# Fitting a minibinder to a ribosomal protein acetyltransferase

How can a small protein cover oily side chains that lie among charged ones? That is the problem posed by this site on the [ribosomal protein bS18]-alanine N-acetyltransferase of Candidatus Schekmanbacteria. Tryptophans, tyrosines and a methionine share the surface with glutamates and arginines, and covering a charged group costs it the water that normally surrounds it.

The target sequence, which may be one domain of the protein: MTYDDMDEVLDIEKTSFPSPWTRTMFIAELERKGISFNYIVRTKDAEVKTILGYIVFWYLGEEAQIANIATNPEYLKRGIGEKLMRFSLNKIRALGSKEVFLEVRMSNLPAQSLYKKLGFEVYGIRKKYYSETGEDAILMYKPLAGL

The starting binder, a largely helical chain of 94 residues: MSPRRPRSFEALERGEIRSKRQLLAAVLLLQQRSRHEDLRETYEQARRALRAYARSRGADPAPWEAELDAIYEAHRDDRDGFFRALDEFVERIR

Structure prediction before any mutation:
């Protein structure tokens, strides 16, 4: 992910979330070297290379946090979210983290199913975490197997 | 048996922030939550995190708390501005 990707990333972000990240927030992540990791997936063999999805995760030492993940709504159900997650989990393991954490909307059943498939487990619920909807967050973590 | 939580959240809740990496992690996780909560509550949690970090270093928290208080008052209605100023401030402190 680079500064040149921001307009396209923000268009996906605004269509994907009720409370989207701002340009300022994405720029801040690009500037947090060694802590914030920012990846995109693009079409590989198209005349116009389109962003299919993106992920931001934080390397926090023994733990990591999936901070944001989105798939281009025009390319849903193509395994892009799974590809982003598997790539990022491998990267996090290589960095030396022991556990990965995330939050997901209680209503977002497809994402919850994906995370369970990837070996994430529920460890709690944060009531009314998403204030714009009054929706609870499901708190999930994944232990990373050995070094 | 015991519920698992991010160590950075446990450290924040227990007042056990002992390194700048832990302080930064706590601030980033607070930023994640604050998108959906009142900024005042987030500011108060950040203030507790700063106090815990200062205590772990044997430092007086008052100068750092005063600067955070000024950042909050300047950015009460500007969530992005608050977090940008907080990030710059945390980067400067030792």
């Amino acid at each position: 992910m680079t500064y040149d990707d921001m307009d396209e990333v923000l268009d996906i972000e605004k269509t994907s979330f009720p409370s989207p990240w701002t340009r300022t927030m994405f720029i801040a992540e690009l500037e947090r070297k060694g802590i914030s990791f920012n990846y995109i997936v693009r079409t590989k063999d198209a005349e116009v290379k389109t962003i299919l999805g993106y992920i931001v995760f934080w390397y926090l030492g023994e733990e990591a946090q999936i901070a944001n993940i989105a798939t281009n709504p025009e390319y849903l159900k193509r395994g892009i979210g799974e590809k982003l997650m598997r790539f990022s989990l491998n990267k996090i393991r290589a960095l030396g983290s022991k556990e990965v954490f995330l939050e997901v909307r209680m209503s977002n059943l497809p994402a919850q199913s994906l995370y369970k498939k990837l070996g994430f487990e529920v460890y709690g619920i944060r009531k009314k975490y998403y204030s714009e909807t009054g929706e609870d967050a499901i708190l999930m973590y994944k232990p990373l197997a050995g070094l | 048996m015991s519920p698992r939580r991010p160590r950075s959240f446990e450290a924040l809740e227990r007042g056990e922030i002992r390194s700048k990496r832990q302080l930064l992690a706590a601030v980033l996780l607070l930023q994640q939550r604050s998108r959906h909560e009142d900024l005042r509550e987030t500011y108060e949690q950040a203030r507790r995190a700063l106090r815990a970090y200062a205590r772990s270093r044997g430092a007086d928290p008052a100068p750092w708390e005063a600067e955070l208080d000024a950042i909050y008052e300047a950015h009460r209605d500007d969530r992005d501005g608050f977090f940008r100023a907080l990030d710059e401030f945390v980067e400067r402190i030792r």

All structures and outcomes here are computed, and none has been checked by experiment. Each trial edits the best design so far, called the parent, and is compared with it. Edited residues always belong to the binder.

## Trial 1

What happens with alanine in place of Leu28 and leucine in place of Arg35, both in helix 2?

The pair is predicted to stabilize the complex greatly and becomes the parent. Ala28 still rests against the target's Arg32 and Trp58. Arg35 touched the target's Met25 and hydrogen-bonded to its Ser19 backbone; leucine gives up that bond and lies against Trp21 and Met25. A nonpolar side chain plausibly suits that patch, and alanine may let the helix settle differently, since the binder shifts. Neither edit can be credited alone.

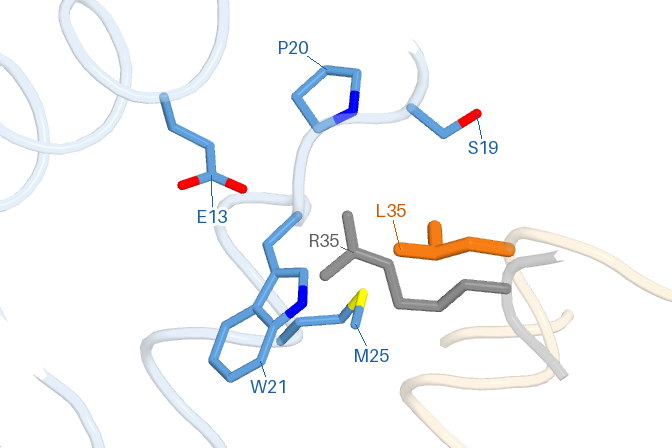
Leucine in place of Arg35 near the target's Ser19, Trp21 and Met25, with the old side chain gray, the new one orange and target residues blue. Each close-up shows one of several predicted models, with close polar atoms joined by dashes; the discussion ignores those that don't recur across predictions.

## Trial 2

What does serine in place of Ala52, in helix 3, do?

No real change is expected, and the parent stays. Neither side chain makes lasting contact with the target, so the added hydroxyl has no partner there.

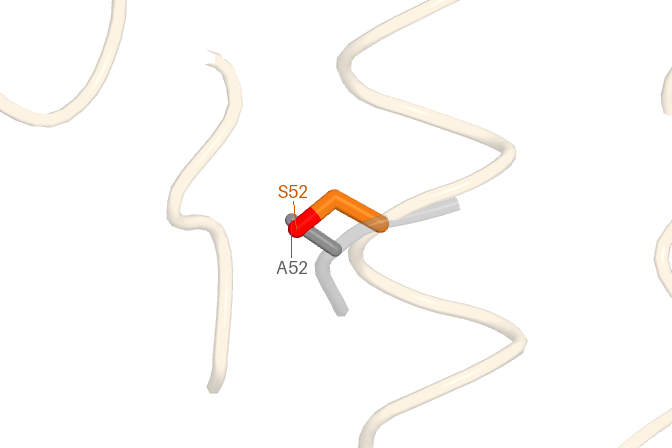
Serine in place of Ala52, with no target residue near enough to draw.

## Trial 3

How does the binder fare with glutamate in place of Gln32 and lysine in place of Leu35?

These edits are expected to hurt badly and are dropped. In the parent, Gln32 lies against the target's Trp21 and Trp58 and hydrogen-bonds to its Ala67 backbone, while Leu35 covers Trp21 and Met25. The edited binder cannot be placed reliably, so its contacts are unknown. Glutamate cannot donate a hydrogen bond as glutamine does, and lysine brings charge to an oily patch; either could be responsible.

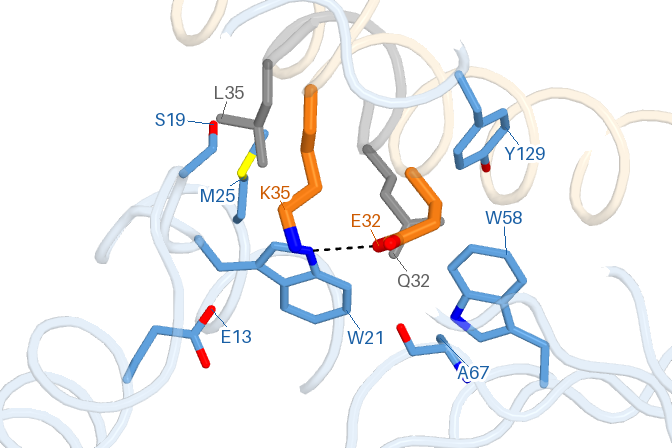
Glutamate in place of Gln32 and lysine in place of Leu35, with the target's Trp21, Met25, Trp58 and Ala67.

## Trial 4

What follows from asparagine in place of Asp87, in helix 5?

This edit is predicted to stabilize the complex and is carried forward. A salt bridge with the target's Arg32 becomes a neutral hydrogen bond. Nearby, the binder's Arg84 gains contact with the target's Thr24, while the binder's Asp80 loses a hydrogen bond to that threonine. An amide may be cheaper to strip of water than a carboxylate while still pairing with arginine.

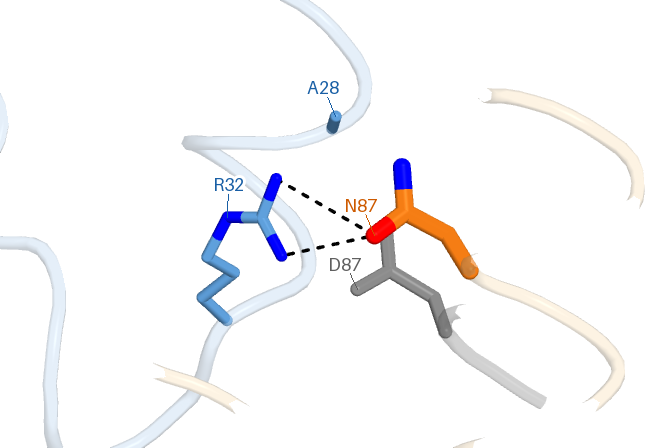
Asparagine in place of Asp87, beside the target's Ala28 and Arg32.

## Trial 5

What is the effect of lysine in place of Arg4, valine in place of Leu29 and lysine in place of Gln32?

Together they are expected to help, giving a new parent. Lys32 keeps the hydrogen bond to the target's Ala67 backbone, lies along Trp21 and Trp58, and adds a salt bridge with Glu103. Val29 touches the target's Trp58 as leucine did. In the opening loop, Lys4 loses arginine's contacts with the target's Glu99 and Tyr141. Lys32 is the likeliest source of the gain, with its hydrocarbon stem against rings and its tip at an acid, but it is not tested alone.

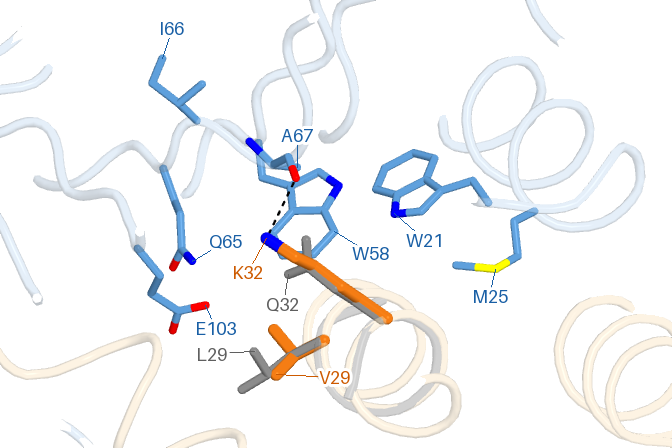
Lysine in place of Gln32 and valine in place of Leu29, near the target's Trp21, Trp58, Ala67 and Glu103.

## Trial 6

What about alanine in place of Arg33, with aspartate in place of Asn87?

The combination is predicted to destabilize the complex and is set aside. Alanine removes a positive charge near the target's Arg126, but also most of the contact with its Tyr129. Asp87 restores the salt bridge with the target's Arg32. Trial 4 favored asparagine there, so this reversal may explain the loss, leaving alanine's effect uncertain.

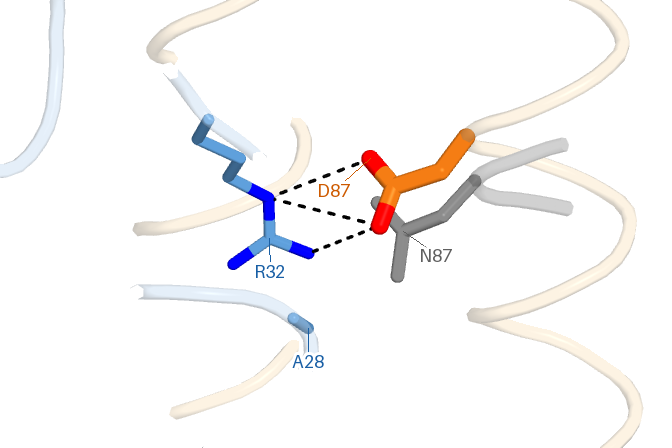
Aspartate in place of Asn87, beside the target's Ala28 and Arg32.

## Trial 7

How do asparagine in place of Glu10, in helix 1, and phenylalanine in place of Leu35 affect the design?

They are expected to hurt, so the parent stands. Position 10 only grazes the target with either residue. Leu35 touches the target's Met25, whereas phenylalanine also reaches Pro20, Trp21 and Thr22. Meanwhile the binder's Ser8 loses its backbone hydrogen bond to the target's Glu63. The ring may gain local contact at the expense of the fit elsewhere, though the helix 1 edit could also be the cause.

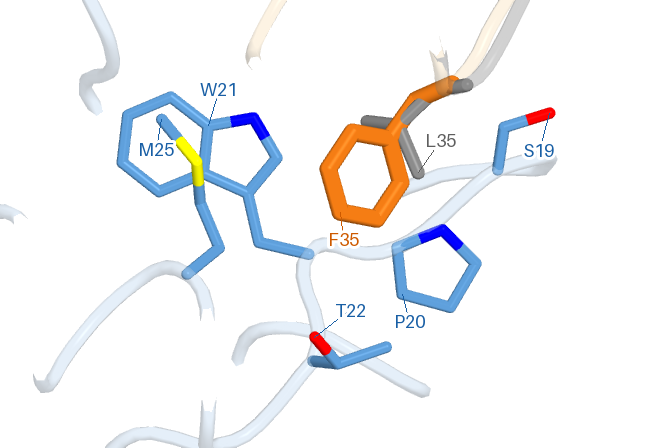
Phenylalanine in place of Leu35, with the target's Pro20, Trp21, Thr22 and Met25.

## Trial 8

What comes of serine in place of Met1 and alanine in place of Glu88?

Predicted stability is about the same, and the edits are not kept. Neither position, at the chain's start or in helix 5, holds on to the target before or after.

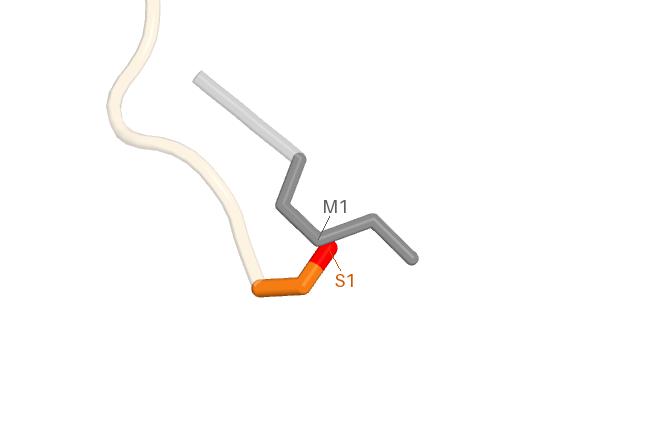
Serine in place of Met1, with the old binder laid onto the new pose and no target residue close enough to show.

## Trial 9

What happens with tyrosine in place of Ser8, tryptophan in place of Val27 and isoleucine in place of Arg33?

A large destabilization is predicted, and all three are discarded. Tyr8 keeps the backbone bond to the target's Glu63, and both touches Leu60 and hydrogen-bonds to its backbone. Trp27, like valine, merely brushes the target's Arg32. Ile33 escapes the like charge of the target's Arg126 but loses most contact with Tyr129. Added bulk may strain the fit, but the contacts do not explain so large a loss.

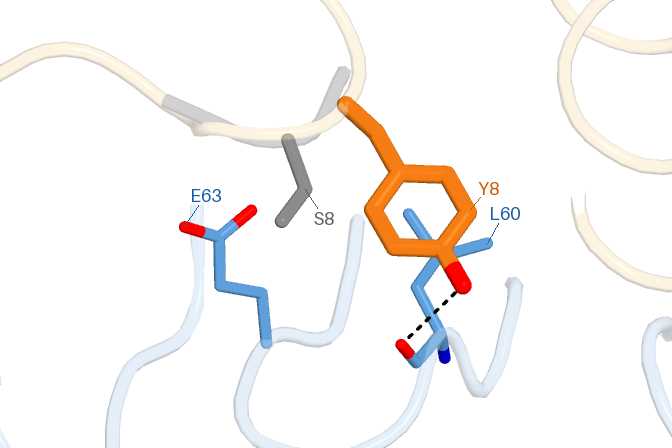
Tyrosine in place of Ser8, next to the target's Leu60 and Glu63.

## Trial 10

What does leucine in place of Phe89, in helix 5, do?

It is expected to make little difference, and the parent is retained. One nonpolar side chain replaces another, and neither engages the target.

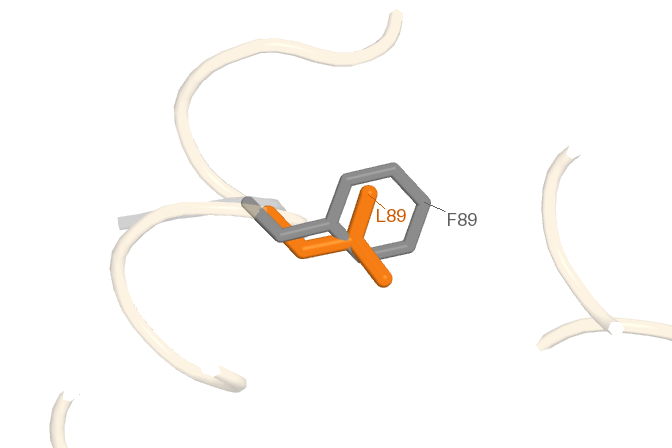
Leucine in place of Phe89, with no target residue within drawing range.

## Trial 11

What results from glutamate in place of Lys4, glutamate in place of Gln31 and methionine in place of Leu35?

The set is expected to hurt and goes no further. Position 4 stays loose. Glu31 still touches the target's Met25 and turns a hydrogen bond with its Arg32 into a salt bridge. Met35 spreads beyond Met25 to the target's Ser19, Pro20 and Trp21. The result echoes both the acid at position 87 and the wider reach of Phe35, but the blame cannot be divided.

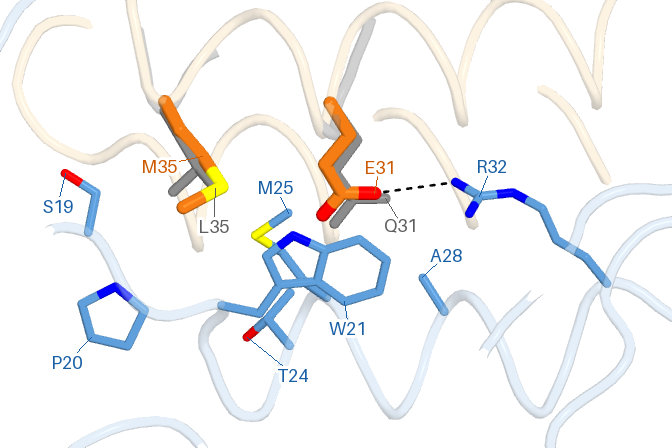
Methionine in place of Leu35 and glutamate in place of Gln31, with the target's Pro20, Trp21, Met25 and Arg32.

## Trial 12

How does the design respond to alanine in place of Pro6 and aspartate in place of Glu91?

No appreciable help or harm is expected, so the parent remains. In the opening loop, proline skims the target's Glu63, and alanine skims Phe101 and Tyr123 as well. Such light contacts probably count for little, and neither acid at position 91 settles against the target.

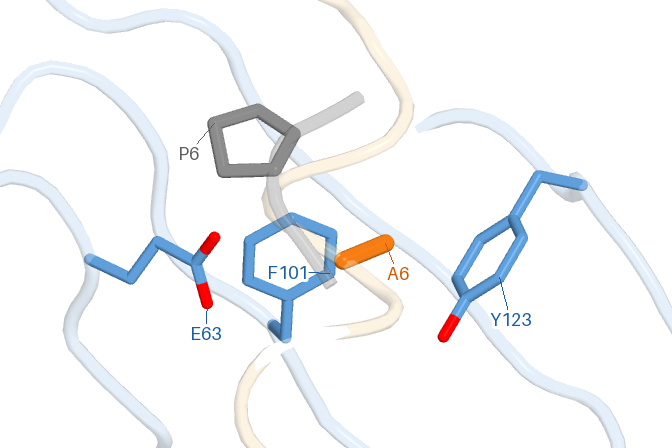
Alanine in place of Pro6 near the target's Glu63, Phe101 and Tyr123, with the old binder laid onto the new pose.

## Trial 13

What about glutamine in place of Arg21 and isoleucine in place of Leu24, both in helix 2?

The complex is predicted to be about as stable, and the edits are left behind. Gln21 loses arginine's hydrogen bonds to the target's Gly34 and Tyr59 backbones but still meets Ile35 and Leu60. Ile24 keeps contact with the target's Ile35 and adds its Arg32. Either the lost bonds matter little or the new contact offsets them.

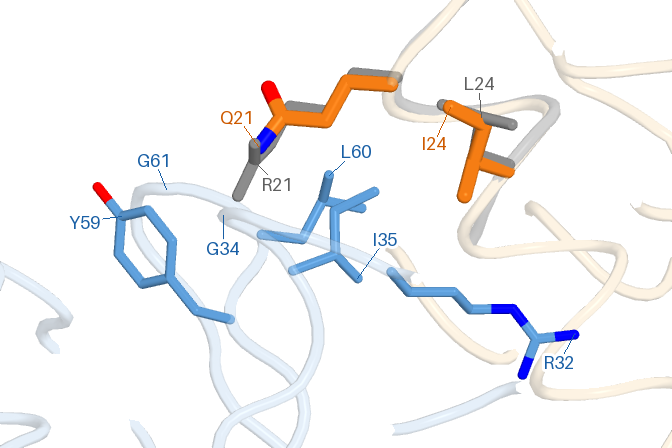
Glutamine in place of Arg21 and isoleucine in place of Leu24, with the target's Arg32, Gly34, Ile35, Tyr59 and Leu60.

## Trial 14

What is the effect of asparagine in place of Ala25 and phenylalanine in place of Glu91?

These edits are predicted to destabilize the complex and are not adopted. Ala25 lightly touches the target's Ile35 and Leu60, while asparagine presses against Leu60. Phe91 makes new contact with the target's Glu31 and Arg32. An amide against leucine and a ring against charged residues may both be poor matches.

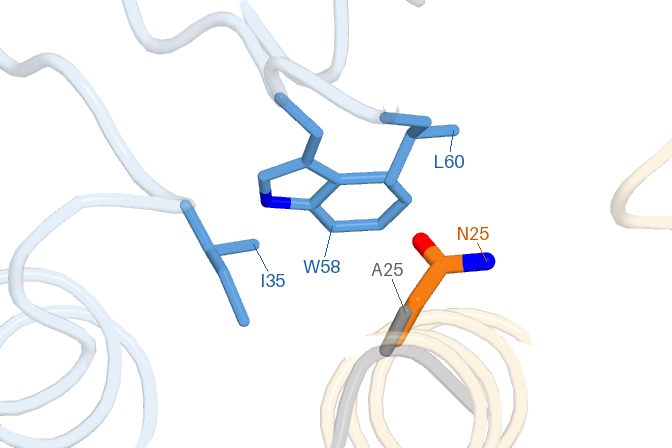
Asparagine in place of Ala25, near the target's Ile35, Trp58 and Leu60.

## Trial 15

What follows from lysine in place of Arg5 and valine in place of Ala28?

The pair is expected to hurt, leaving the parent in place. Position 5 trades a glancing contact with the target's Glu99 for equally faint ones with Phe101 and Tyr123. Val28 meets the target's Arg32 and Trp58, just as alanine does. Since the gain in trial 1 came with shrinking this side chain, space here may be tight, although neither trial isolates the position.

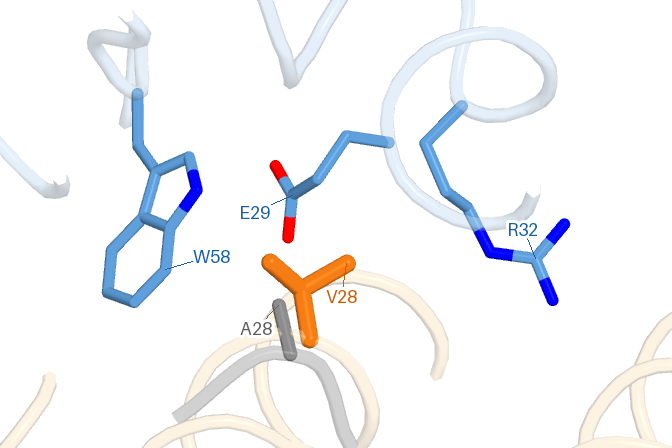
Valine in place of Ala28, with the target's Glu29, Arg32 and Trp58.

## Trial 16

How does the binder fare with phenylalanine in place of Arg5 and proline in place of Asn87?

Severe destabilization is predicted, and the parent is kept. Phe5 rests on the target's Tyr123, where arginine only brushed Glu99. Pro87 loses the hydrogen bond to the target's Arg32 and hardly reaches it. Proline also lacks the backbone NH that a helix relies on, so distortion of helix 5 is a plausible cause.

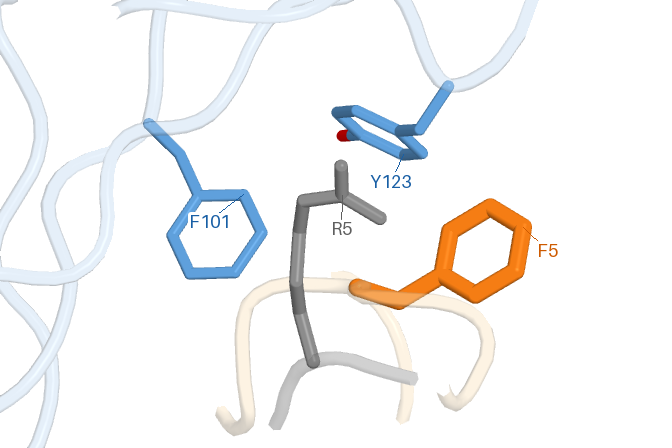
Phenylalanine in place of Arg5 near the target's Phe101 and Tyr123, with the old binder laid onto the new pose.

## Trial 17

What happens with glutamine in place of Arg5 and isoleucine in place of Ser8?

They are expected to help and are carried forward. Ile8, in helix 1, keeps the backbone bond to the target's Glu63 and adds nonpolar contact with Leu60. Gln5 leaves the target's Glu99 and only grazes Phe101 and Tyr123, while the binder's Lys4 now meets both rings and forms a salt bridge with Glu99. The binder's Phe9 loses contact with the target's Trp58, Leu60 and Glu63. Covering Leu60 and seating Lys4 may contribute, but both also occur with Tyr8 in trial 9, so they are not sufficient.

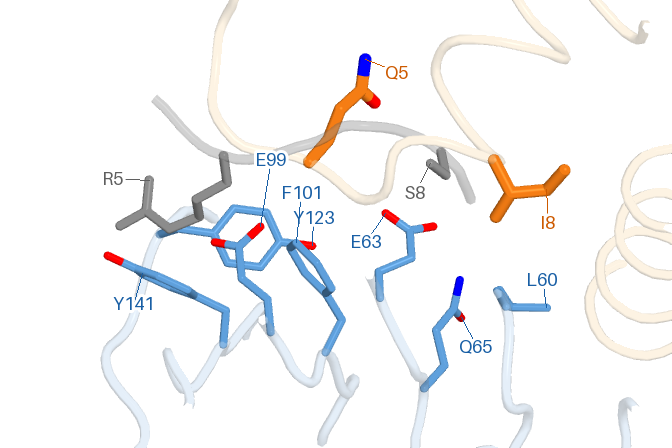
Isoleucine in place of Ser8 and glutamine in place of Arg5, with the target's Leu60, Glu63, Glu99, Phe101 and Tyr123.

## The resulting design

The best design overall comes from trial 17: MSPKQPRIFEALERGEIRSKRQLLAAVAVLQKRSLHEDLRETYEQARRALRAYARSRGADPAPWEAELDAIYEAHRDDRDGFFRALNEFVERIR

It differs from the start by Lys4, Gln5, Ile8, Ala28, Val29, Lys32, Leu35 and Asn87. It is predicted to form a much more stable complex, and its interface is modelled with confidence.

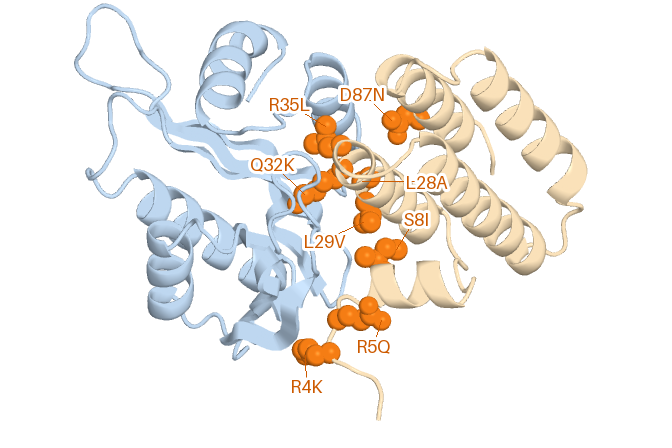
The whole final complex, with the target pale blue, the binder pale orange and side chains that differ from the start as orange spheres.

## What this target wants from a binder

Helix 2 carries the center of the modelled interface. The predictions favor small Ala28 and nonpolar Val29 against the target's Trp58, leucine at position 35 on its Met25, and lysine at position 32, running past its tryptophans to the Ala67 backbone and Glu103. Most of these preferences are inferred from grouped edits.

Around the target's Arg32, the predictions favor neutral hydrogen-bonding amides, most clearly Asn87 and more tentatively Gln31. At the binder's N-terminal end, they favor Ile8 against the target's Leu60 and Gln5 beside a Lys4 that reaches its Glu99. The binder's Arg7 also pairs with the target's Glu62, His36 meets its Tyr129 and Tyr130, and Asp80 and Arg84 hold its Thr22 and Thr24, though none of these four is varied.

The predictions disfavor aspartate or proline at position 87. They also disfavor designs with an acid at 31 or 32, more bulk at 25 or 28, or a charged, aromatic or longer side chain at 35. Added contacts and salt bridges are expected to help only where they suit the overall fit.